# An antibody Fv against a helix-turn-helix transcriptional regulator

A tryptophan sits next to a phenylalanine on one helix of the target, a helix-turn-helix transcriptional regulator from Alphaproteobacteria. This walk-through follows an antibody Fv modelled against that aromatic pair and the surface around it. All structures and binding outcomes were computed, not measured.

The target sequence, possibly one domain of the full protein, was: MSELERSQQPESGPARNEGDVTLSPRQTECLFWVQEGKSSRDIGVILGVSHRIVERHVFRACQKLGVKTRLQAVIRARTLGIISDPPRSDRRPRYT

The starting Fv was: VH: QVQLQQSDAELVKPGASVKISCKASGYTFTDYGIHWVKQKPEQGLEWIGYIQPDNSVTKYNEKFKGKATLTADKSSSTAYMQLNSLTSEDSAVYFCKMHGGGYWGQGTTLTVSS VL: DIVMTQSQKFMSTSLGNRVSVTCKASQNIYFFLAWFQQKPGQSPKTLIYSASNRHSGVPDRFTGSGSGTDFTLTINNVQSEDLAEYFCQQSYSFPLTFGGGTKLEIK

The predicted pose of the binder on its target:
Amino acid sequence: MSELERSQQPESGPARNEGDVTLSPRQTECLFWVQEGKSSRDIGVILGVSHRIVERHVFRACQKLGVKTRLQAVIRARTLGIISDPPRSDRRPRYT
Amino acid sequence: QVQLQQSDAELVKPGASVKISCKASGYTFTDYGIHWVKQKPEQGLEWIGYIQPDNSVTKYNEKFKGKATLTADKSSSTAYMQLNSLTSEDSAVYFCKMHGGGYWGQGTTLTVSS
Amino acid sequence: DIVMTQSQKFMSTSLGNRVSVTCKASQNIYFFLAWFQQKPGQSPKTLIYSASNRHSGVPDRFTGSGSGTDFTLTINNVQSEDLAEYFCQQSYSFPLTFGGGTKLEIK
């Protein structure tokens, strides 16, 4: 099992309505930083995981949200209240 | 099942260097970063930095740049922290920690004494 | 650097009680907050990550709450093994920083 709580969608069941989507905490963290304009490699540095793990979380978040792109996933998650609006000051963590 | 096994306690003289090891088991070593944390007696915890073993990317707390050097050996699933130019202020317990998990090494006590 | 403040250095309680350990960030850290438990002579253990999510194997009597700048670790039905020091840590901005700790004593 992964480090994260194993998040399973209902097995091949009906698509969830928009109010029933549940992302894992790690998927939510990744989308928060996608919203802040960070690449998967940047997010890997911030979260301390390989960028492959980040890409997997973003991919699974897209599947759960019924969208194809990370931008669409952010918009959808924001609409559903899963993540909040980006920081107003826009001073994001820096790698250097 | 995840385990981080750190090297034994060290007693060293000022000006020396030491290299503390952290051997990981029970997970895919390259998937998660290793953090290093300093704890002095009766004091709080300080984050030193981390290393991502997959690509050797590091991030350091500015307070520890020049003091600490983080490396990782994928073939042995072992992370290392070297501390240089040791002074009594470096006497502490040092922990390695797997990122995102609840797994910490047992700690390595460093005593710098003249 | 983001300063994490745990205003209570010591707390004392009785078995079965409910206690709350607080942590305040010097700026908005959203939900990027973890709680750690450190028993005397041991390494820390992760209790809570992302403000409210229990790590695997952590009893459900431990709950995390809060977001933004104000966070709380609540221990319900305190047990004798809960004798420990509790630290918060933010992971929103580098360098990662810890609170000063809260030592819980059990009468």

The prefixes H: and L: mark the binder's heavy and light chains, and unprefixed residues belong to the target. Numbering is sequential along each chain and follows no antibody scheme.

At the start, the light chain covered the helix carrying P25, R26, E29, F32 and W33. The heavy chain followed the stretch from V45 through the G48–S50 loop to R52 and I53. In each round, a script mutated the best design so far, called the reference, and the variant was compared with it.

## 1. L:Y30F

The predicted interface with L:Y30F was about as good as that of the reference. In CDR-L1, tyrosine and phenylalanine both packed against F32 and P87, suggesting that the ring did the work here. Elsewhere, H:K59 lost its packing and backbone hydrogen bond with Y95, near the target's C-terminus. The mutation was not kept.

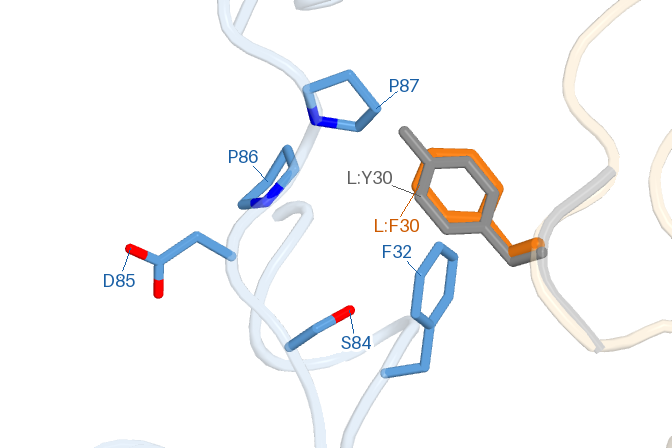
L:Y30F beside F32, P86 and P87, with the old side chain gray, the new one orange and target residues blue. Dashes in these pictures mark polar contacts in a single prediction; the text follows the consensus of the predictions, so the two can differ.

## 2. L:S93T

Under L:S93T, predicted binding was essentially unaffected. Neither serine nor threonine made steady contact with the target from this CDR-L3 position, so the extra methyl group had little to act on. H:K59 again let go of Y95, and the reference stayed as it was.

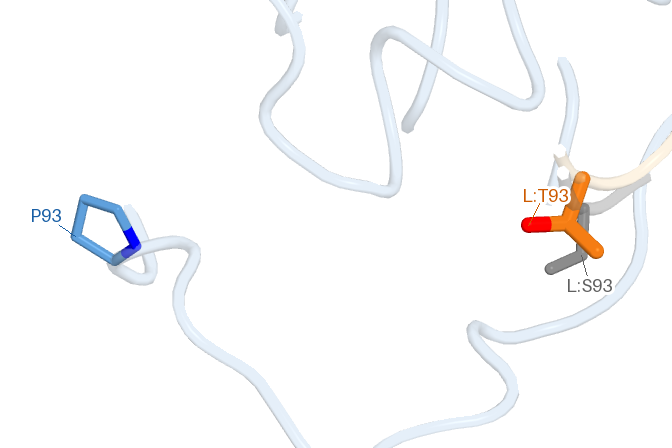
L:S93T, shown with target residue P93.

## 3. H:D54G + L:S50Q

Bearing H:D54G + L:S50Q, the binder was predicted to bind far less strongly. In the reference, H:D54 in CDR-H2 formed a salt bridge with R52, and L:S50 in CDR-L2 hydrogen-bonded to E29. The variant had no reliable placement on the target.

Glycine cannot make a salt bridge, and glutamine may be too long for a bond that serine made at short range. Either could explain the result, and both were discarded.

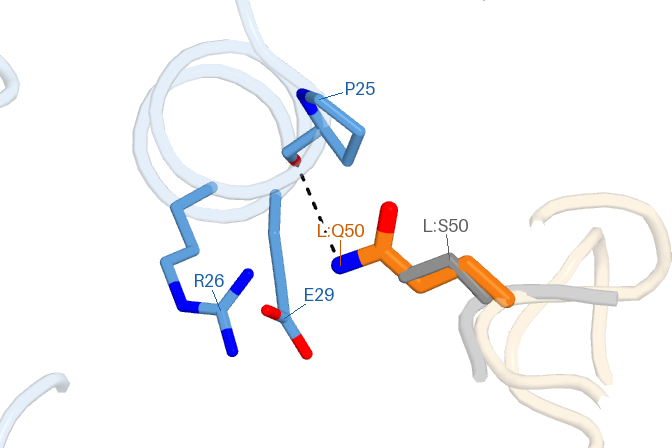
L:S50Q near P25, R26 and E29.

## 4. L:N53A

L:N53A appeared to improve binding in the model. This CDR-L2 position rested on P25 both before and after. A proline ring offers a nonpolar surface, so a methyl group plausibly suited it better than a polar amide.

H:K59 lost Y95 once more, which suggested that this contact was dispensable. The variant became the reference.

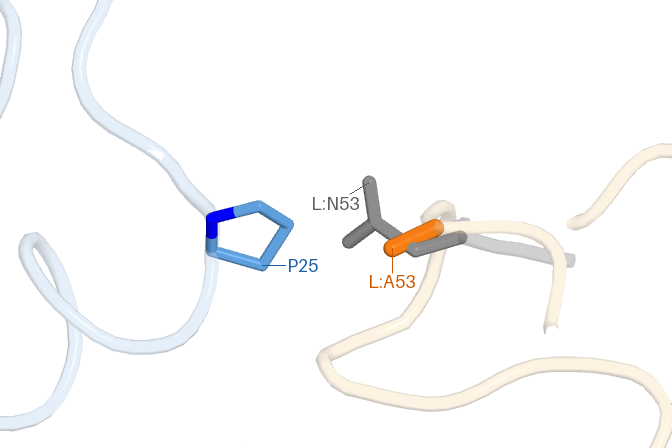
L:N53A next to P25.

## 5. L:F32Y

With L:F32Y, the computed interface was far worse than that of the reference. L:F32 in CDR-L1 had packed against E29 and the target's own F32 and W33, whereas the variant could not be positioned with confidence.

Tyrosine adds only a hydroxyl, so the ring may have occupied a snug spot with no room for a polar tip. The mutation was dropped.

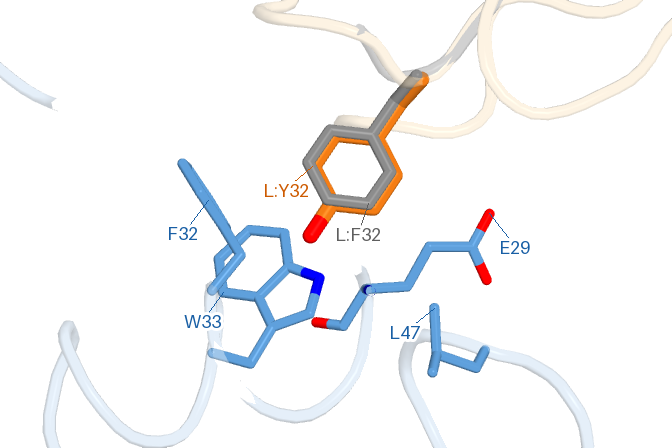
L:F32Y among E29, F32, W33 and L47, with the variant laid onto the earlier design's pose.

## 6. H:D54A + L:Y49N

Under H:D54A + L:Y49N, predicted binding was much worse. Alanine gave up the salt bridge to R52 and made no steady contact in its place. The framework residue L:Y49 had lain against P25 and R26, but the shorter asparagine only grazed P25.

H:G100 also lost its backbone hydrogen bond to R26 and L:F94 its packing on V45, while H:H99 gained contact with V49. Both mutations stripped away interactions, so their shares of the loss could not be separated. Neither was kept.

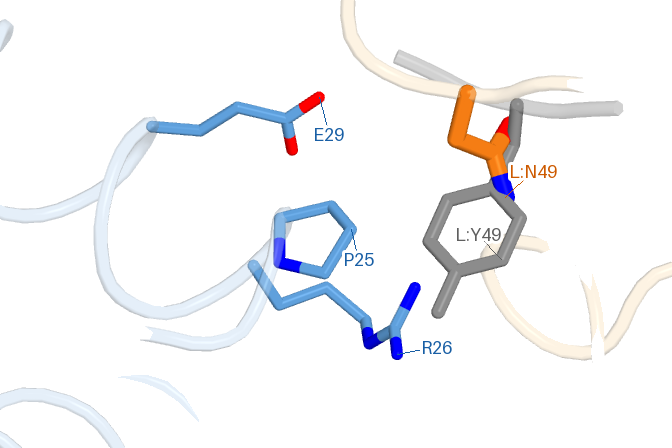
L:Y49N near P25, R26 and E29.

## 7. L:F31Y

Carrying L:F31Y, the binder was expected to hold the target far more weakly. The CDR-L1 phenylalanine had packed on T28, E29 and F32. Tyrosine retained the first two and added a hydrogen bond to the T28 backbone, but lost F32.

The aromatic packing was probably worth more than the new bond, since a polar group must shed water before it can pair at an interface. The reference was retained.

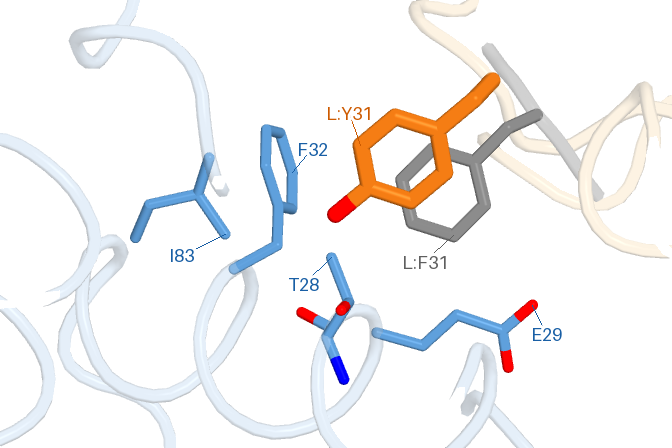
L:F31Y with T28, E29, F32 and I83.

## 8. H:D54V + L:F32Y

H:D54V + L:F32Y appeared to impair modelled binding severely. Valine removed the charge that had paired with R52, and tyrosine again altered the ring lying against E29, F32 and W33. No dependable pose emerged.

L:F32Y had done the same alone in round 5, so this round said little about valine. Both mutations were set aside.

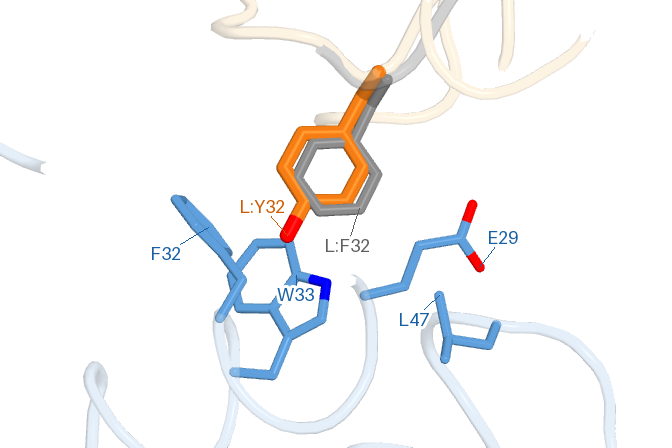
L:F32Y beside E29, F32, W33 and L47, with the variant superimposed on the earlier design's pose.

## 9. L:A53V

The interface predicted for L:A53V was worse than that of the reference. Valine still packed on P25, so the contacts alone did not explain the drop. Alanine had now outperformed both a larger polar residue and a larger nonpolar one, suggesting that small size mattered here. It stayed in place.

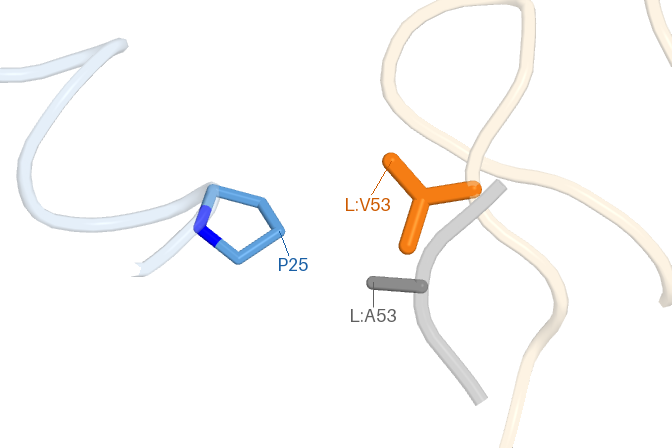
L:A53V next to P25.

## 10. H:Y50K

Under H:Y50K, computed binding was far worse. The CDR-H2 tyrosine had hydrogen-bonded to the V45 backbone while packing on V45 and G48. With lysine, the model found no convincing arrangement of the complex.

Glycine leaves the target's backbone exposed, and a flat ring can lie closely against it. A flexible, charged side chain was probably a poor substitute, and it was not adopted.

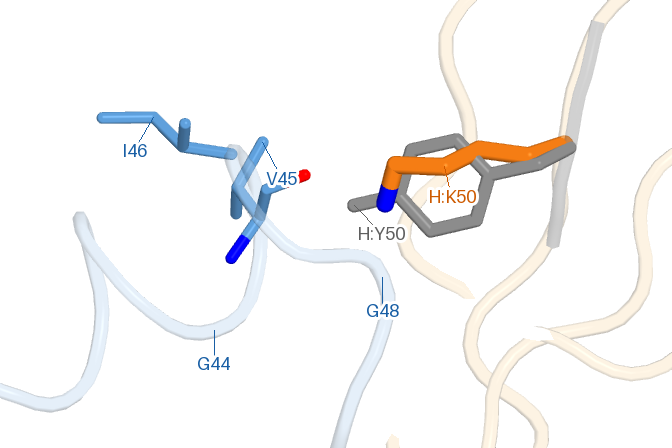
H:Y50K near G44, V45, I46 and G48, with the variant laid onto the earlier design's pose.

## 11. H:H99T

Bearing H:H99T, the binder was predicted to bind more strongly. The CDR-H3 histidine had hydrogen-bonded to the L47 backbone and packed on L47 and G48. Threonine bonded to the G48 backbone instead and packed on that residue.

H:Y32 and H:M98 picked up contacts with the target's L4, while H:G100 lost its bond to R26. The shorter polar side chain may have fitted the loop more comfortably, although these other shifts left the cause uncertain. The variant became the reference.

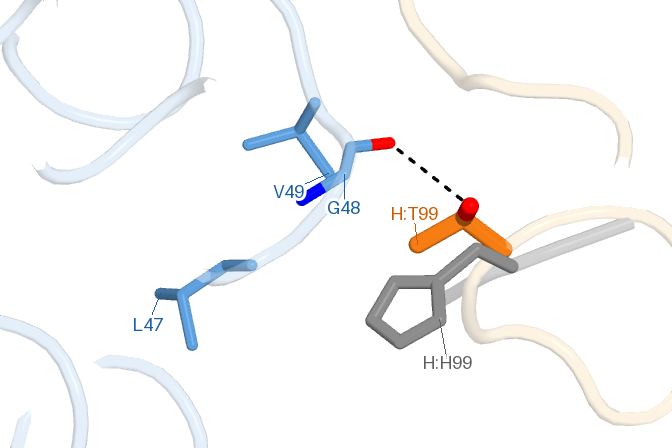
H:H99T with L47, G48 and V49, with the old binder laid onto the new pose.

## 12. H:Q52L + H:G101P

H:Q52L + H:G101P appeared to strengthen binding in the model. By this stage H:Q52 in CDR-H2 only packed on S50, and leucine extended that packing to V49. In CDR-H3, glycine had brushed E3, L4 and R26, whereas proline brushed only R26. The contacts of H:Y32 and H:M98 with L4 disappeared, as did that of H:D54 with S50.

Leucine is a natural partner for valine, and proline may have stiffened its loop. Neither was tested alone, so the gain belonged to the pair, and both were carried forward.

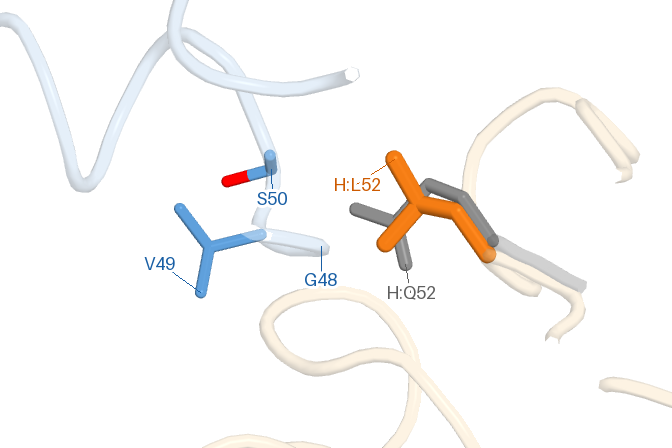
H:Q52L beside G48, V49 and S50.

## 13. L:Y30M + L:F32R

The computed interface for L:Y30M + L:F32R was far poorer than that of the reference. Methionine kept the packing on F32 and P87, but lost a hydrogen bond that L:Y30 by then made to the P87 backbone. Arginine formed a salt bridge with E29, yet lost the packing on F32 and W33 and brought its positive charge close to R26.

L:F31 and L:Y92 also lost F32, and L:A53 lost P25. New heavy-chain contacts with S50 and V45 did not compensate. Disruption of the aromatic cluster was a plausible cause, though neither mutation was isolated. Both were rejected.

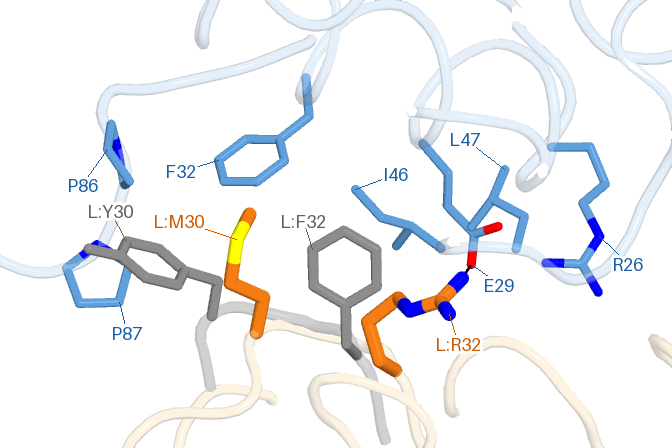
L:Y30M + L:F32R among R26, E29, F32, I46, L47, P86 and P87.

## 14. L:F32Y

Under L:F32Y, now made in the updated reference, predicted binding was again far worse. Tyrosine preserved the packing on E29, F32 and W33 and added hydrogen bonds to W33 and the E29 backbone. However, the binder shifted on the target, and H:D54 came to touch S50.

The hydroxyl may have been accommodated only by displacing the Fv from a better fit, which would agree with round 5. As in round 7, new hydrogen bonds did not guarantee a gain. Phenylalanine was retained.

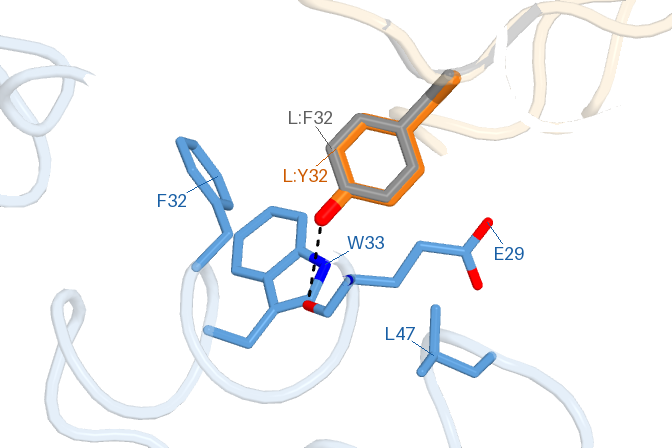
L:F32Y with E29, F32, W33 and L47, with the old binder superimposed on the new pose.

## 15. H:Y50W + L:F94W

With H:Y50W + L:F94W, the binder was expected to bind less strongly. At H:50, tryptophan packed on V45 as well as G48, but lost tyrosine's hydrogen bond to the V45 backbone. In CDR-L3, L:F94 had packed on V45 and I46, whereas tryptophan only skimmed them and Y95.

Both larger rings faced V45 and may have crowded that region. Either mutation could have caused the loss, and neither was kept.

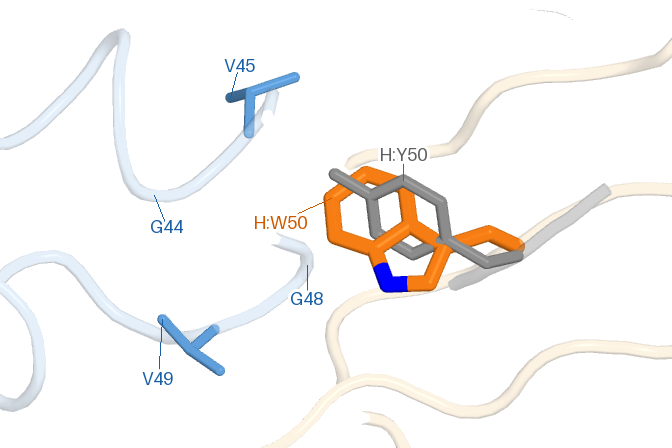
H:Y50W near G44, V45, G48 and V49.

## 16. H:P101W

H:P101W appeared to have no real effect on predicted binding. Tryptophan packed against R26, which proline had only grazed. The added contact brought no clear benefit, suggesting that this position tolerated quite different side chains. Proline remained.

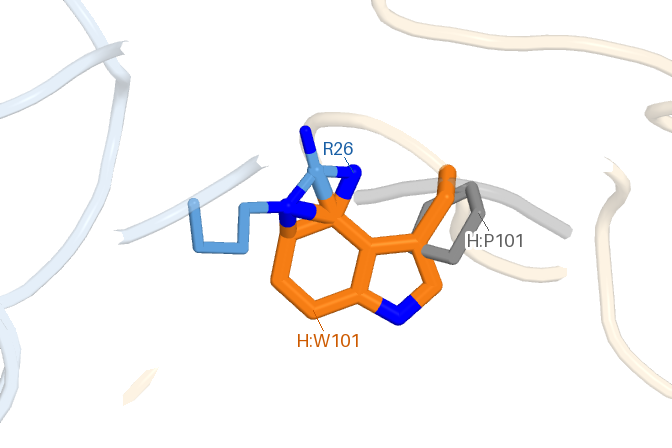
H:P101W next to R26.

## The resulting design

The best design was the reference from round 12, carrying H:Q52L + H:H99T + H:G101P + L:N53A. It had a confidently modelled interface and was predicted to bind far better than the starting Fv.

Its sequence was: VH: QVQLQQSDAELVKPGASVKISCKASGYTFTDYGIHWVKQKPEQGLEWIGYILPDNSVTKYNEKFKGKATLTADKSSSTAYMQLNSLTSEDSAVYFCKMTGPGYWGQGTTLTVSS VL: DIVMTQSQKFMSTSLGNRVSVTCKASQNIYFFLAWFQQKPGQSPKTLIYSASARHSGVPDRFTGSGSGTDFTLTINNVQSEDLAEYFCQQSYSFPLTFGGGTKLEIK

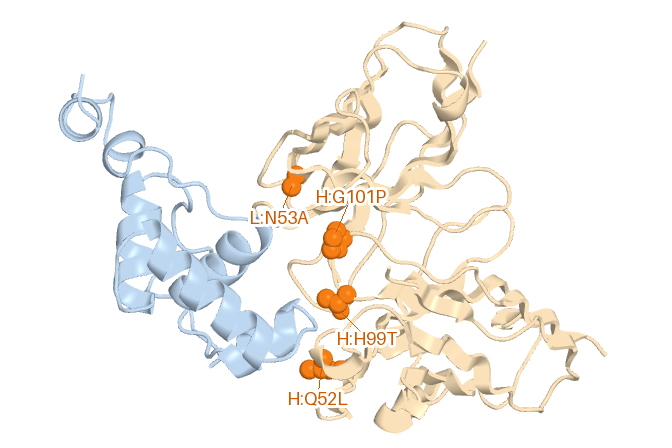
The whole final complex, with the target pale blue, the binder pale orange and side chains that differ from the start as orange spheres.

## What this target wants from a binder

On the helix bearing F32 and W33, the predictions favored aromatic packing, with phenylalanine at both L:31 and L:32. L:Y92 and L:Y30 completed that cluster, and L:30 accepted phenylalanine too when tested in the starting design. Against P25, they favored a small alanine at L:53.

Along V45–S50, the predictions favored side chains that fit close to the target's backbone: tyrosine at H:50 and threonine at H:99, each making a hydrogen bond. H:D31 and H:G33 added backbone-to-backbone bonds. Leucine at H:52, against V49, was favored together with proline at H:101.

The best model also retained H:D31 and H:D54 paired with R52, L:S50 bonded to E29, L:Y49 on P25, and L:F94 on V45 and I46. Every variant that changed one of the last four was predicted to be worse, but each carried a second mutation, so their individual importance remained open.

The predictions argued most clearly against a hydroxyl on L:F31 or L:F32 and against lysine at H:50, and less sharply against valine at L:53. Near the aromatic pair, they favored preserving close nonpolar packing over adding hydrogen bonds or a salt bridge.